Designing a nanobody against a bacterial DUF6883 domain-containing protein

The target, a DUF6883 domain-containing protein: MKIPEDAIIADDKLTKYLLIHRPEDDKSKFLGLAGFDVSCADSLRDELRALAARVDAVEDGVNSQGTYYLVRGAITGPNGRSLKVVTVWIHLQADGSYRFVTLKPDKSRQP

The starting nanobody, numbered sequentially along its chain: EVQLVESGGGLVQAGGSLRLSCVASGIDIEDSYMAWYRQPPGNERDWVATITRGSIEYADSVKGRFTVSRDNAKNTLYLQMNSLEPEDTATYYCWDLILDIWGQGTLVTVSS

The predicted pose of the binder on its target:
Amino acid sequence: MKIPEDAIIADDKLTKYLLIHRPEDDKSKFLGLAGFDVSCADSLRDELRALAARVDAVEDGVNSQGTYYLVRGAITGPNGRSLKVVTVWIHLQADGSYRFVTLKPDKSRQP
Amino acid sequence: EVQLVESGGGLVQAGGSLRLSCVASGIDIEDSYMAWYRQPPGNERDWVATITRGSIEYADSVKGRFTVSRDNAKNTLYLQMNSLEPEDTATYYCWDLILDIWGQGTLVTVSS
């Protein structure tokens, strides 16, 4: 099962959460390694959609809001670098829509 | 249809405590991804804390002083603020990361 192409990736999620600098859990520093910054929100959205379109989603739990899905893979930034990510999506029970929730580095190998 | 309403702001003296509430309607916040942000006067909105399905994270500037919790029966997210400093003066916003919606904000003023 793949996340649908019409899944919602909100503008504020990109510009106010992922690409904004934060002292801890600084996703903007990680994304910046591939050249993503706040001006690149559309590029990041396109990479998230492309990843979700090519990789099967894995169910990762259910709560009263809906079913969570993980999509693991690589996204390529404006500078040509590739980042390994885990993207989190939800299938909302209330309206049946799919929404992008967050991403984090894929650290499947640990020292 | 879905709304987040912050309350509990006000004037407090330095060293004091205040608890902010964010009441959600139209969405169930149990195990949801939510955040608190603040906007100091004349400045940009800064991250304060995030609560997810498995963790709560805080900005270094508030760690140890602020605590996030939620009351599922009241569908309410809380921010307990202790040892307040004048630098904590800001409009505080809650944000639902599932629907990417913001509350209207509540003003906290910390005086010396």

Every structure and outcome here is a computed prediction, and no binding has been measured.

Step 1. Problem: Does L97->Q, in the binder's CDR3, weaken or strengthen the predicted association with the target? Solution: It weakens it greatly. L97 rests against the target's Y17 and makes a backbone hydrogen bond to its K13. With glutamine, the binder cannot be placed reliably. A polar amide may be a poor substitute for leucine beside that aromatic ring.

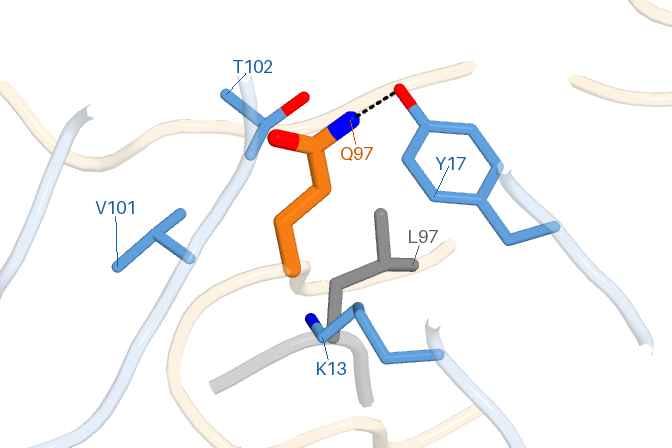
L97->Q with target K13, Y17, V101 and T102; the old side chain is gray, the new one orange and the target's residues blue. The close-ups each come from a single predicted structure, whose polar contacts are dashed; the discussion ignores those that don't recur across predictions.

Step 2. Problem: Rank L97->I against the best design so far: which is predicted to bind more strongly? Solution: The unchanged design, by a wide margin. Isoleucine is just as hydrophobic, yet the binding position becomes uncertain. It branches nearer the backbone, which suggests that shape matters beside the target's Y17.

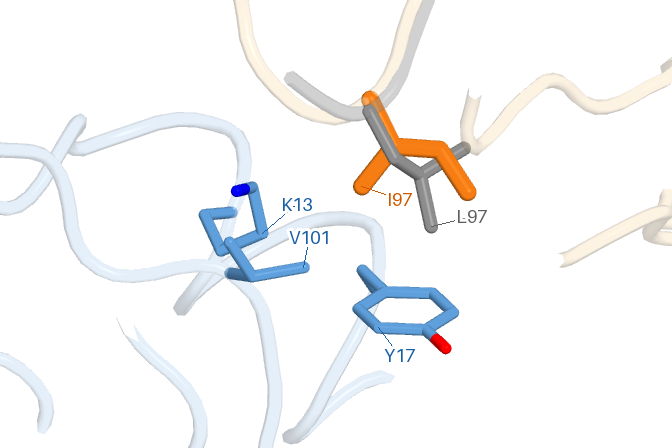
L97->I with target K13, Y17 and V101.

Step 3. Problem: Is this binder improved by L97->W? Solution: It appears not; predicted binding worsens sharply. No dependable complex emerges. The bulky indole may not fit where leucine meets the target's Y17.

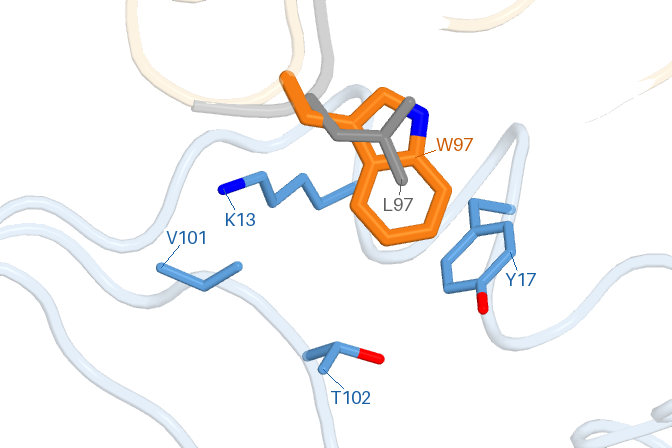
L97->W with target K13, Y17, V101 and T102.

Step 4. Problem: Do L97->F and L99->P together weaken or strengthen the modelled association? Solution: They weaken it. F97 keeps leucine's contacts and also reaches the target's V101 and T102. Nearby in CDR3, L99 lies against target L92 and hydrogen-bonds through its backbone to target R99; proline, which has no backbone NH, loses both and only grazes Q65. Framework Y37 also loses its bond to target K16. Proline is a plausible cause, though the pair is not separated.

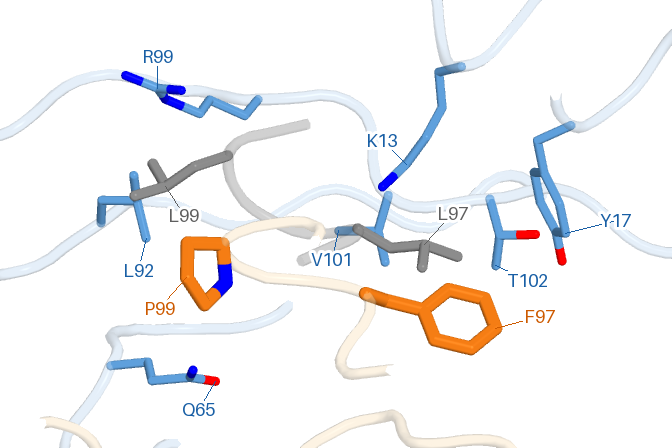
L97->F and L99->P with target K13, Y17, Q65, L92, R99, V101 and T102.

Step 5. Problem: Which is expected to bind more strongly, the E57->N variant or the best design so far? Solution: The best design so far. E57, in CDR2, sits near the like-charged D25 of the target. Asparagine removes that repulsion and only brushes E24 and D25, so the contacts do not explain the decline.

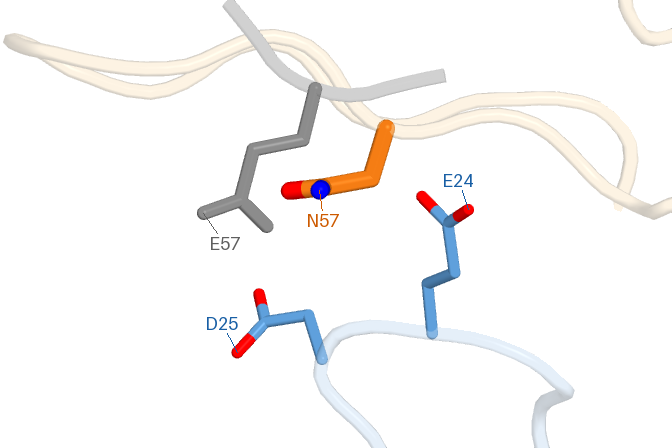
E57->N with target E24 and D25.

Step 6. Problem: Does T52->I improve the binder? Solution: It appears so; predicted binding strengthens, and I52 is carried forward. T52, in CDR2, has no lasting contact, whereas isoleucine just reaches the target's Y17. In CDR1, D31 gains hydrogen bonds to target S64. The benefit may come from a slightly different seating as much as from the new hydrophobic touch.

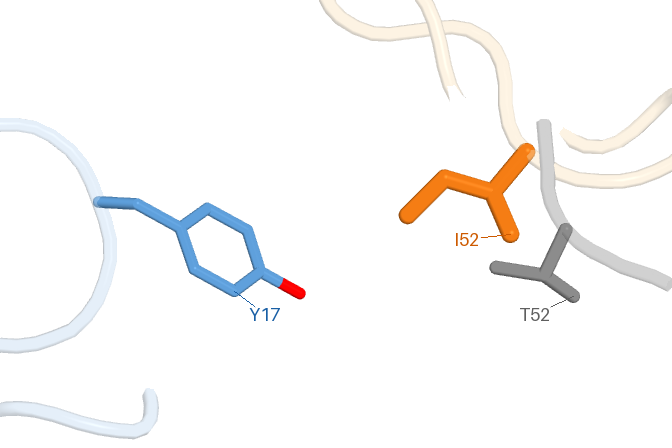
T52->I with target Y17.

Step 7. Problem: Is the predicted association weakened or strengthened by D31->T with L97->W? Solution: It is much weakened. D31 lies against the target's N63 and bonds to S64, but the variant has no trustworthy placement. W97 is already very damaging alone, so this says little about threonine.

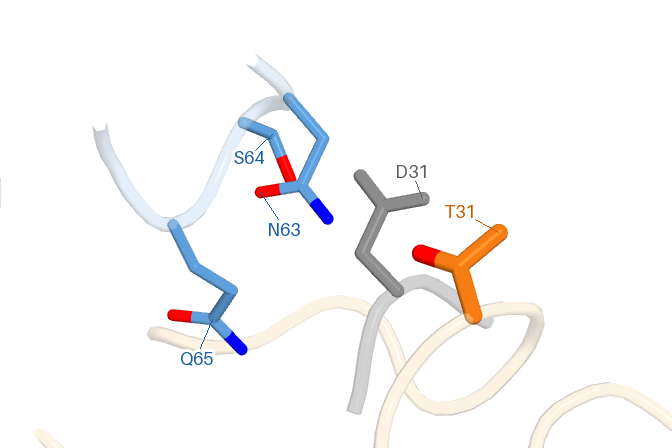
D31->T with target N63, S64 and Q65, the variant laid onto the earlier design's pose.

Step 8. Problem: Rank D31->E plus D100->Y against the best design so far: which should bind more strongly? Solution: The unchanged design is predicted to be far stronger. D100, in CDR3, touches the target's A10 and forms salt bridges with its K13 and R99. Tyrosine cannot supply that charge, and glutamate lengthens the side chain facing target S64. Either could explain why the complex is left unresolved.

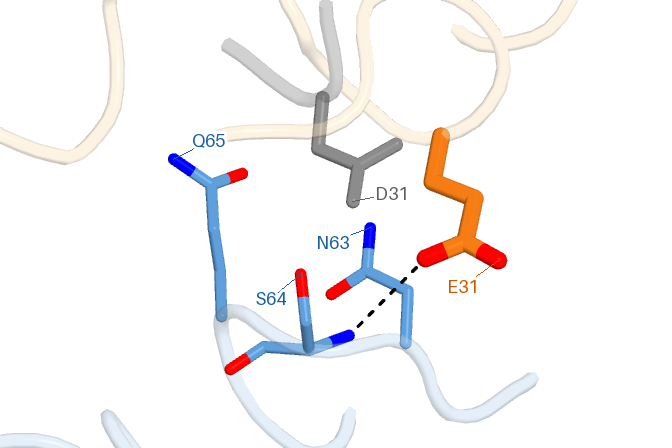
D31->E with target N63, S64 and Q65.

Step 9. Problem: Is the binder improved by Y58->V and L97->G? Solution: It appears not; modelled binding is far worse. Y58, in CDR2, only skims the target's P23, while glycine removes the side chain that meets target Y17. No clear binding position remains. Earlier steps make position 97 the likelier cause.

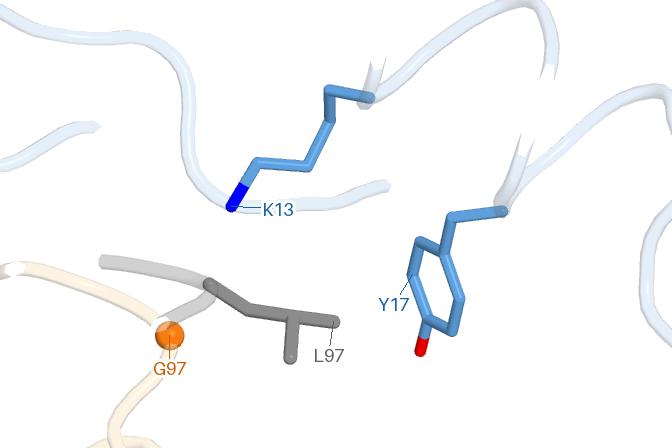
L97->G with target K13 and Y17.

Step 10. Problem: Do L97->S and I98->V weaken or strengthen the computed association? Solution: They weaken it severely, leaving the binder's position in doubt. I98, in CDR3, covers I90 and V101 on the target's strands. Both replacements shrink hydrophobic side chains, probably leaving this surface and Y17 less well covered.

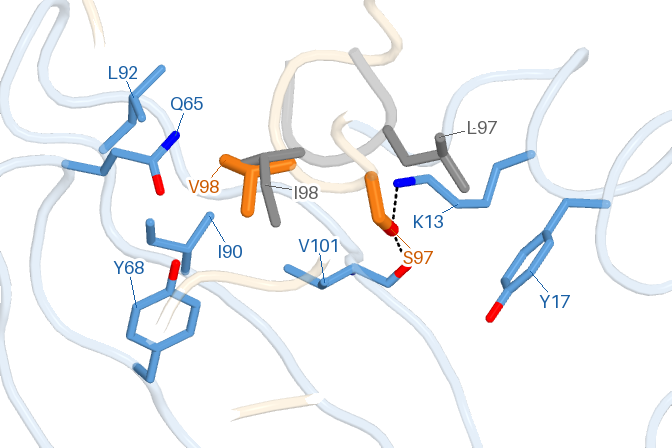
I98->V and L97->S with target K13, Y17, Q65, Y68, I90, L92 and V101.

Step 11. Problem: Rank T50->D with L99->W against the best design so far: which is predicted to bind more strongly? Solution: The variant, by far, and both replacements are kept. T50, in CDR2, makes no steady contact; aspartate forms a salt bridge with the target's R22. W99 retains leucine's contacts with target L92 and R99 and extends its broad ring to A94 and D95. I52 also settles against target Y17. Charge pairing and wider coverage may both contribute.

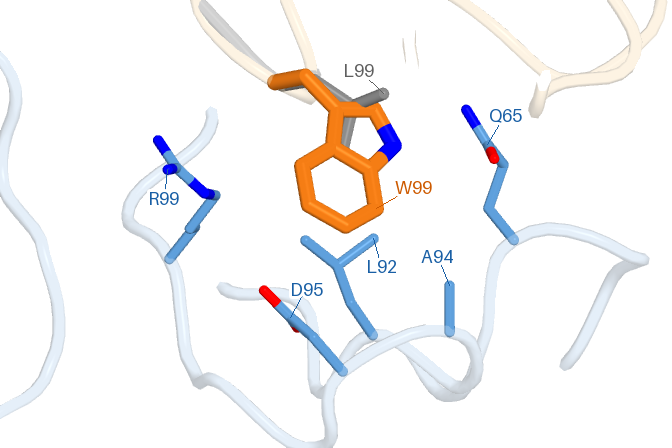
L99->W with target Q65, L92, A94, D95 and R99.

Step 12. Problem: Do D50->E and L97->N improve this binder? Solution: It appears not; predicted binding falls steeply. E50 preserves the salt bridge to the target's R22. N97 adds hydrogen bonds to target K13 and the V101 backbone, but both it and I52 lose their packing against Y17. Polar bonds seem not to compensate, although glutamate may share the blame.

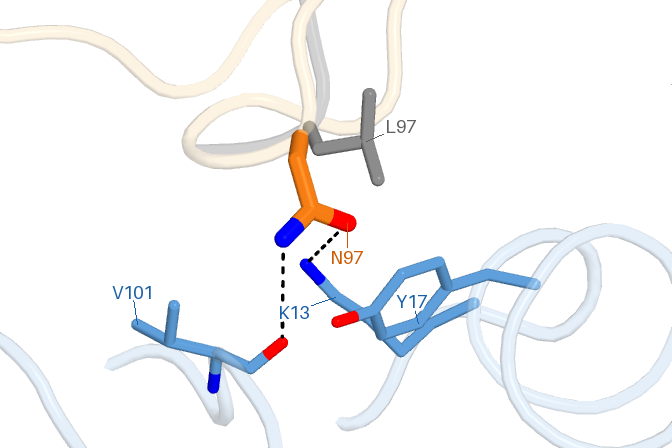
L97->N with target K13, Y17 and V101.

Step 13. Problem: Does I98->T with D100->G weaken or strengthen the expected association? Solution: It weakens it greatly, and no credible arrangement is found. Threonine puts a hydroxyl where isoleucine meets the target's hydrophobic I90 and V101, and glycine removes the acid paired with its K13 and R99. Either loss could be responsible.

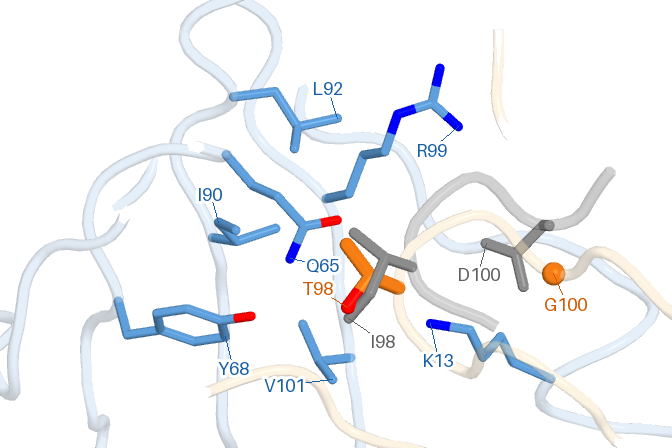
I98->T and D100->G with target K13, Q65, Y68, I90, L92, R99 and V101.

Step 14. Problem: Which is modelled to bind more strongly, the variant with I27->S and E57->S or the best design so far? Solution: The variant appears stronger, and both serines stay. In CDR1, S27 grazes the target's Q65 just as isoleucine does. E57 lies against target E24, which serine only brushes, and D31 gains a backbone bond to target Q65. Removing an acid beside an acidic loop might help, but asparagine does that too in step 5 and fares worse, so the cause is unsettled.

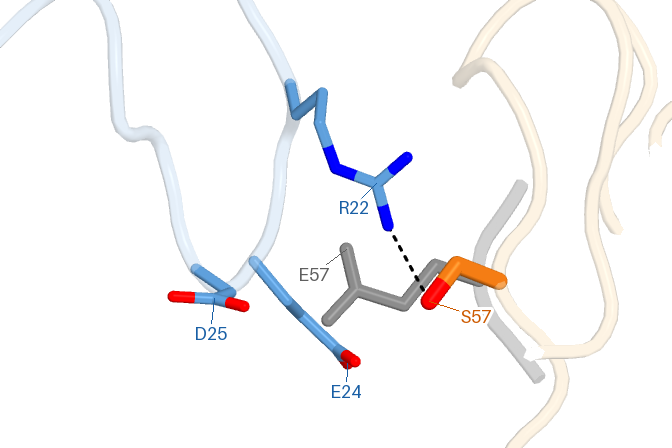
E57->S with target R22, E24 and D25.

Step 15. Problem: Is this binder improved by D28->L? Solution: It appears not; predicted binding is about the same, so D28 stays. This CDR1 aspartate hydrogen-bonds to the target's S64 and lies against Q65. Leucine keeps only the backbone bond to Q65, suggesting that the side-chain contacts are dispensable.

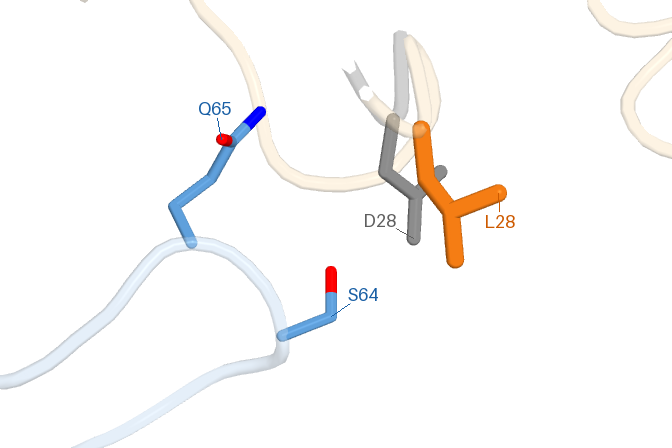
D28->L with target S64 and Q65.

Step 16. Problem: Do D28->H and D100->W weaken or strengthen the predicted association? Solution: They weaken it drastically, and the binder has no well-defined position. Since position 28 tolerates leucine, suspicion falls on the bulky, neutral W100, which cannot form salt bridges with the target's K13 and R99.

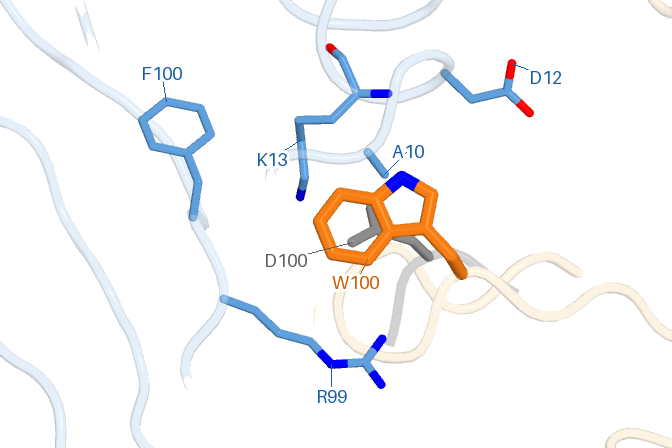
D100->W with target A10, D12, K13, R99 and F100.

Step 17. Problem: Rank D31->N plus W99->T against the best design so far: which is expected to bind more strongly? Solution: Neither; they look equivalent, and the pair is not adopted. N31 still touches the target's N63 and bonds to S64, but loses the bonds involving backbone. T99 keeps target L92 while giving up Q65, A94, D95 and R99. Binder D28 and I98 gain packing on target S64 and Q65, respectively, yet the contacts do not clearly explain why the losses cost so little.

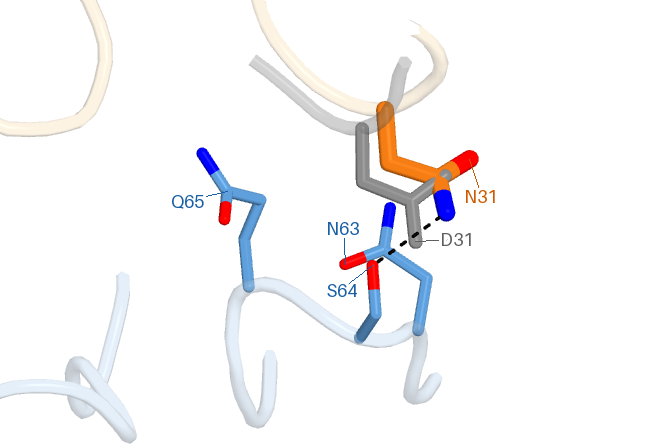
D31->N with target N63, S64 and Q65.

Step 18. Problem: Is the binder improved by Y33->K and D50->E? Solution: It appears not; computed binding worsens. Y33, in CDR1, rests on the target's V101, whereas lysine scarcely reaches V101 and T102. E50 again keeps the bridge to target R22. Losing the aromatic contact is a likely cause, but glutamate's effect is not isolated.

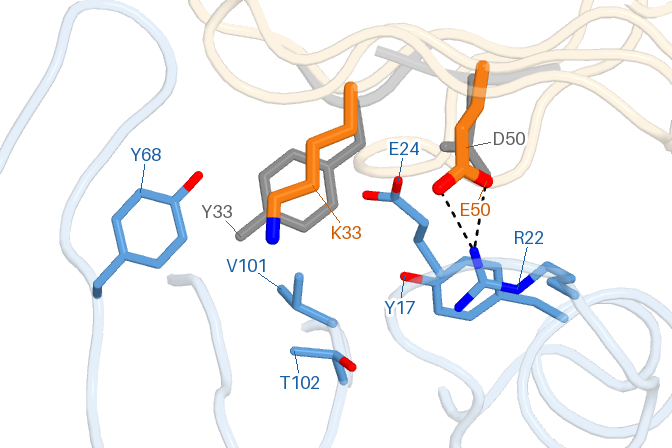
Y33->K and D50->E with target Y17, R22, E24, Y68, V101 and T102.

Step 19. Problem: Does W99->I weaken or strengthen the modelled association? Solution: It weakens it. Isoleucine keeps the target's L92 but loses A94, D95 and the hydrogen bonds to Q65 and R99. Binder D31 also loses backbone bonds to target N63 and Q65. Tryptophan is thus favored over isoleucine, though reach alone cannot explain it, since the smaller threonine holds level alongside N31.

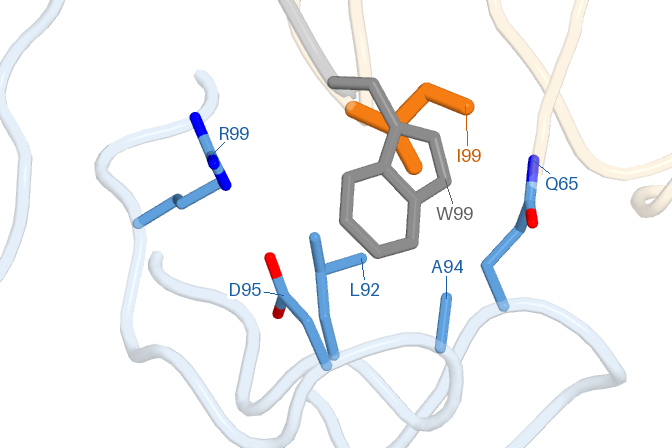
W99->I with target Q65, L92, A94, D95 and R99.

The best design overall comes from step 14. It carries I27->S, T50->D, T52->I, E57->S and L99->W, and is predicted to bind far better than the start.

Its sequence: EVQLVESGGGLVQAGGSLRLSCVASGSDIEDSYMAWYRQPPGNERDWVADIIRGSISYADSVKGRFTVSRDNAKNTLYLQMNSLEPEDTATYYCWDLIWDIWGQGTLVTVSS

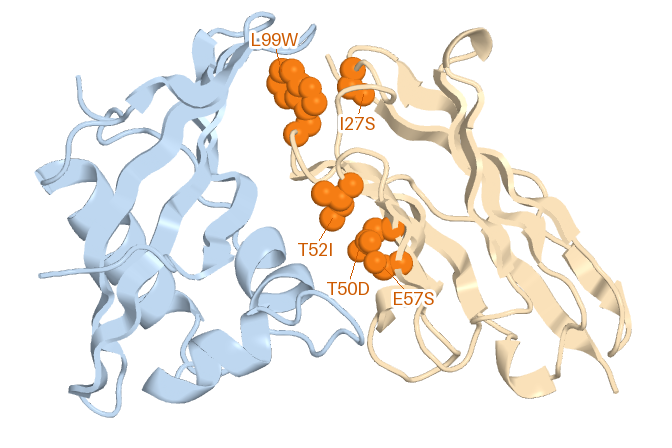
The final complex, with the target pale blue, the binder pale orange and the side chains that differ from the start as orange spheres.

The predictions favor a binder whose CDR3 carries the interface: leucine at 97 against the target's Y17, isoleucine at 98 over its I90 and V101, and aspartate at 100 paired with its K13 and R99. Tryptophan is preferred at 99, spanning target L92, A94 and D95, though it is not indispensable. The untested binder residues Y37, W95 and W102 meet the target's helical stretch from D12 to Y17.

Around this core, the predictions favor aspartate at 50 facing target R22, isoleucine at 52 beside Y17, tyrosine at 33 on V101, and a small hydrogen-bonding side chain at 31 for S64. Serines at 27 and 57 are supported only as a pair. They argue against replacing L97, even with isoleucine, and against asparagine at 57 or isoleucine at 99. On the evidence of paired replacements, they also disfavor shrinking I98, removing the charge at 100, proline at 99 and lysine at 33.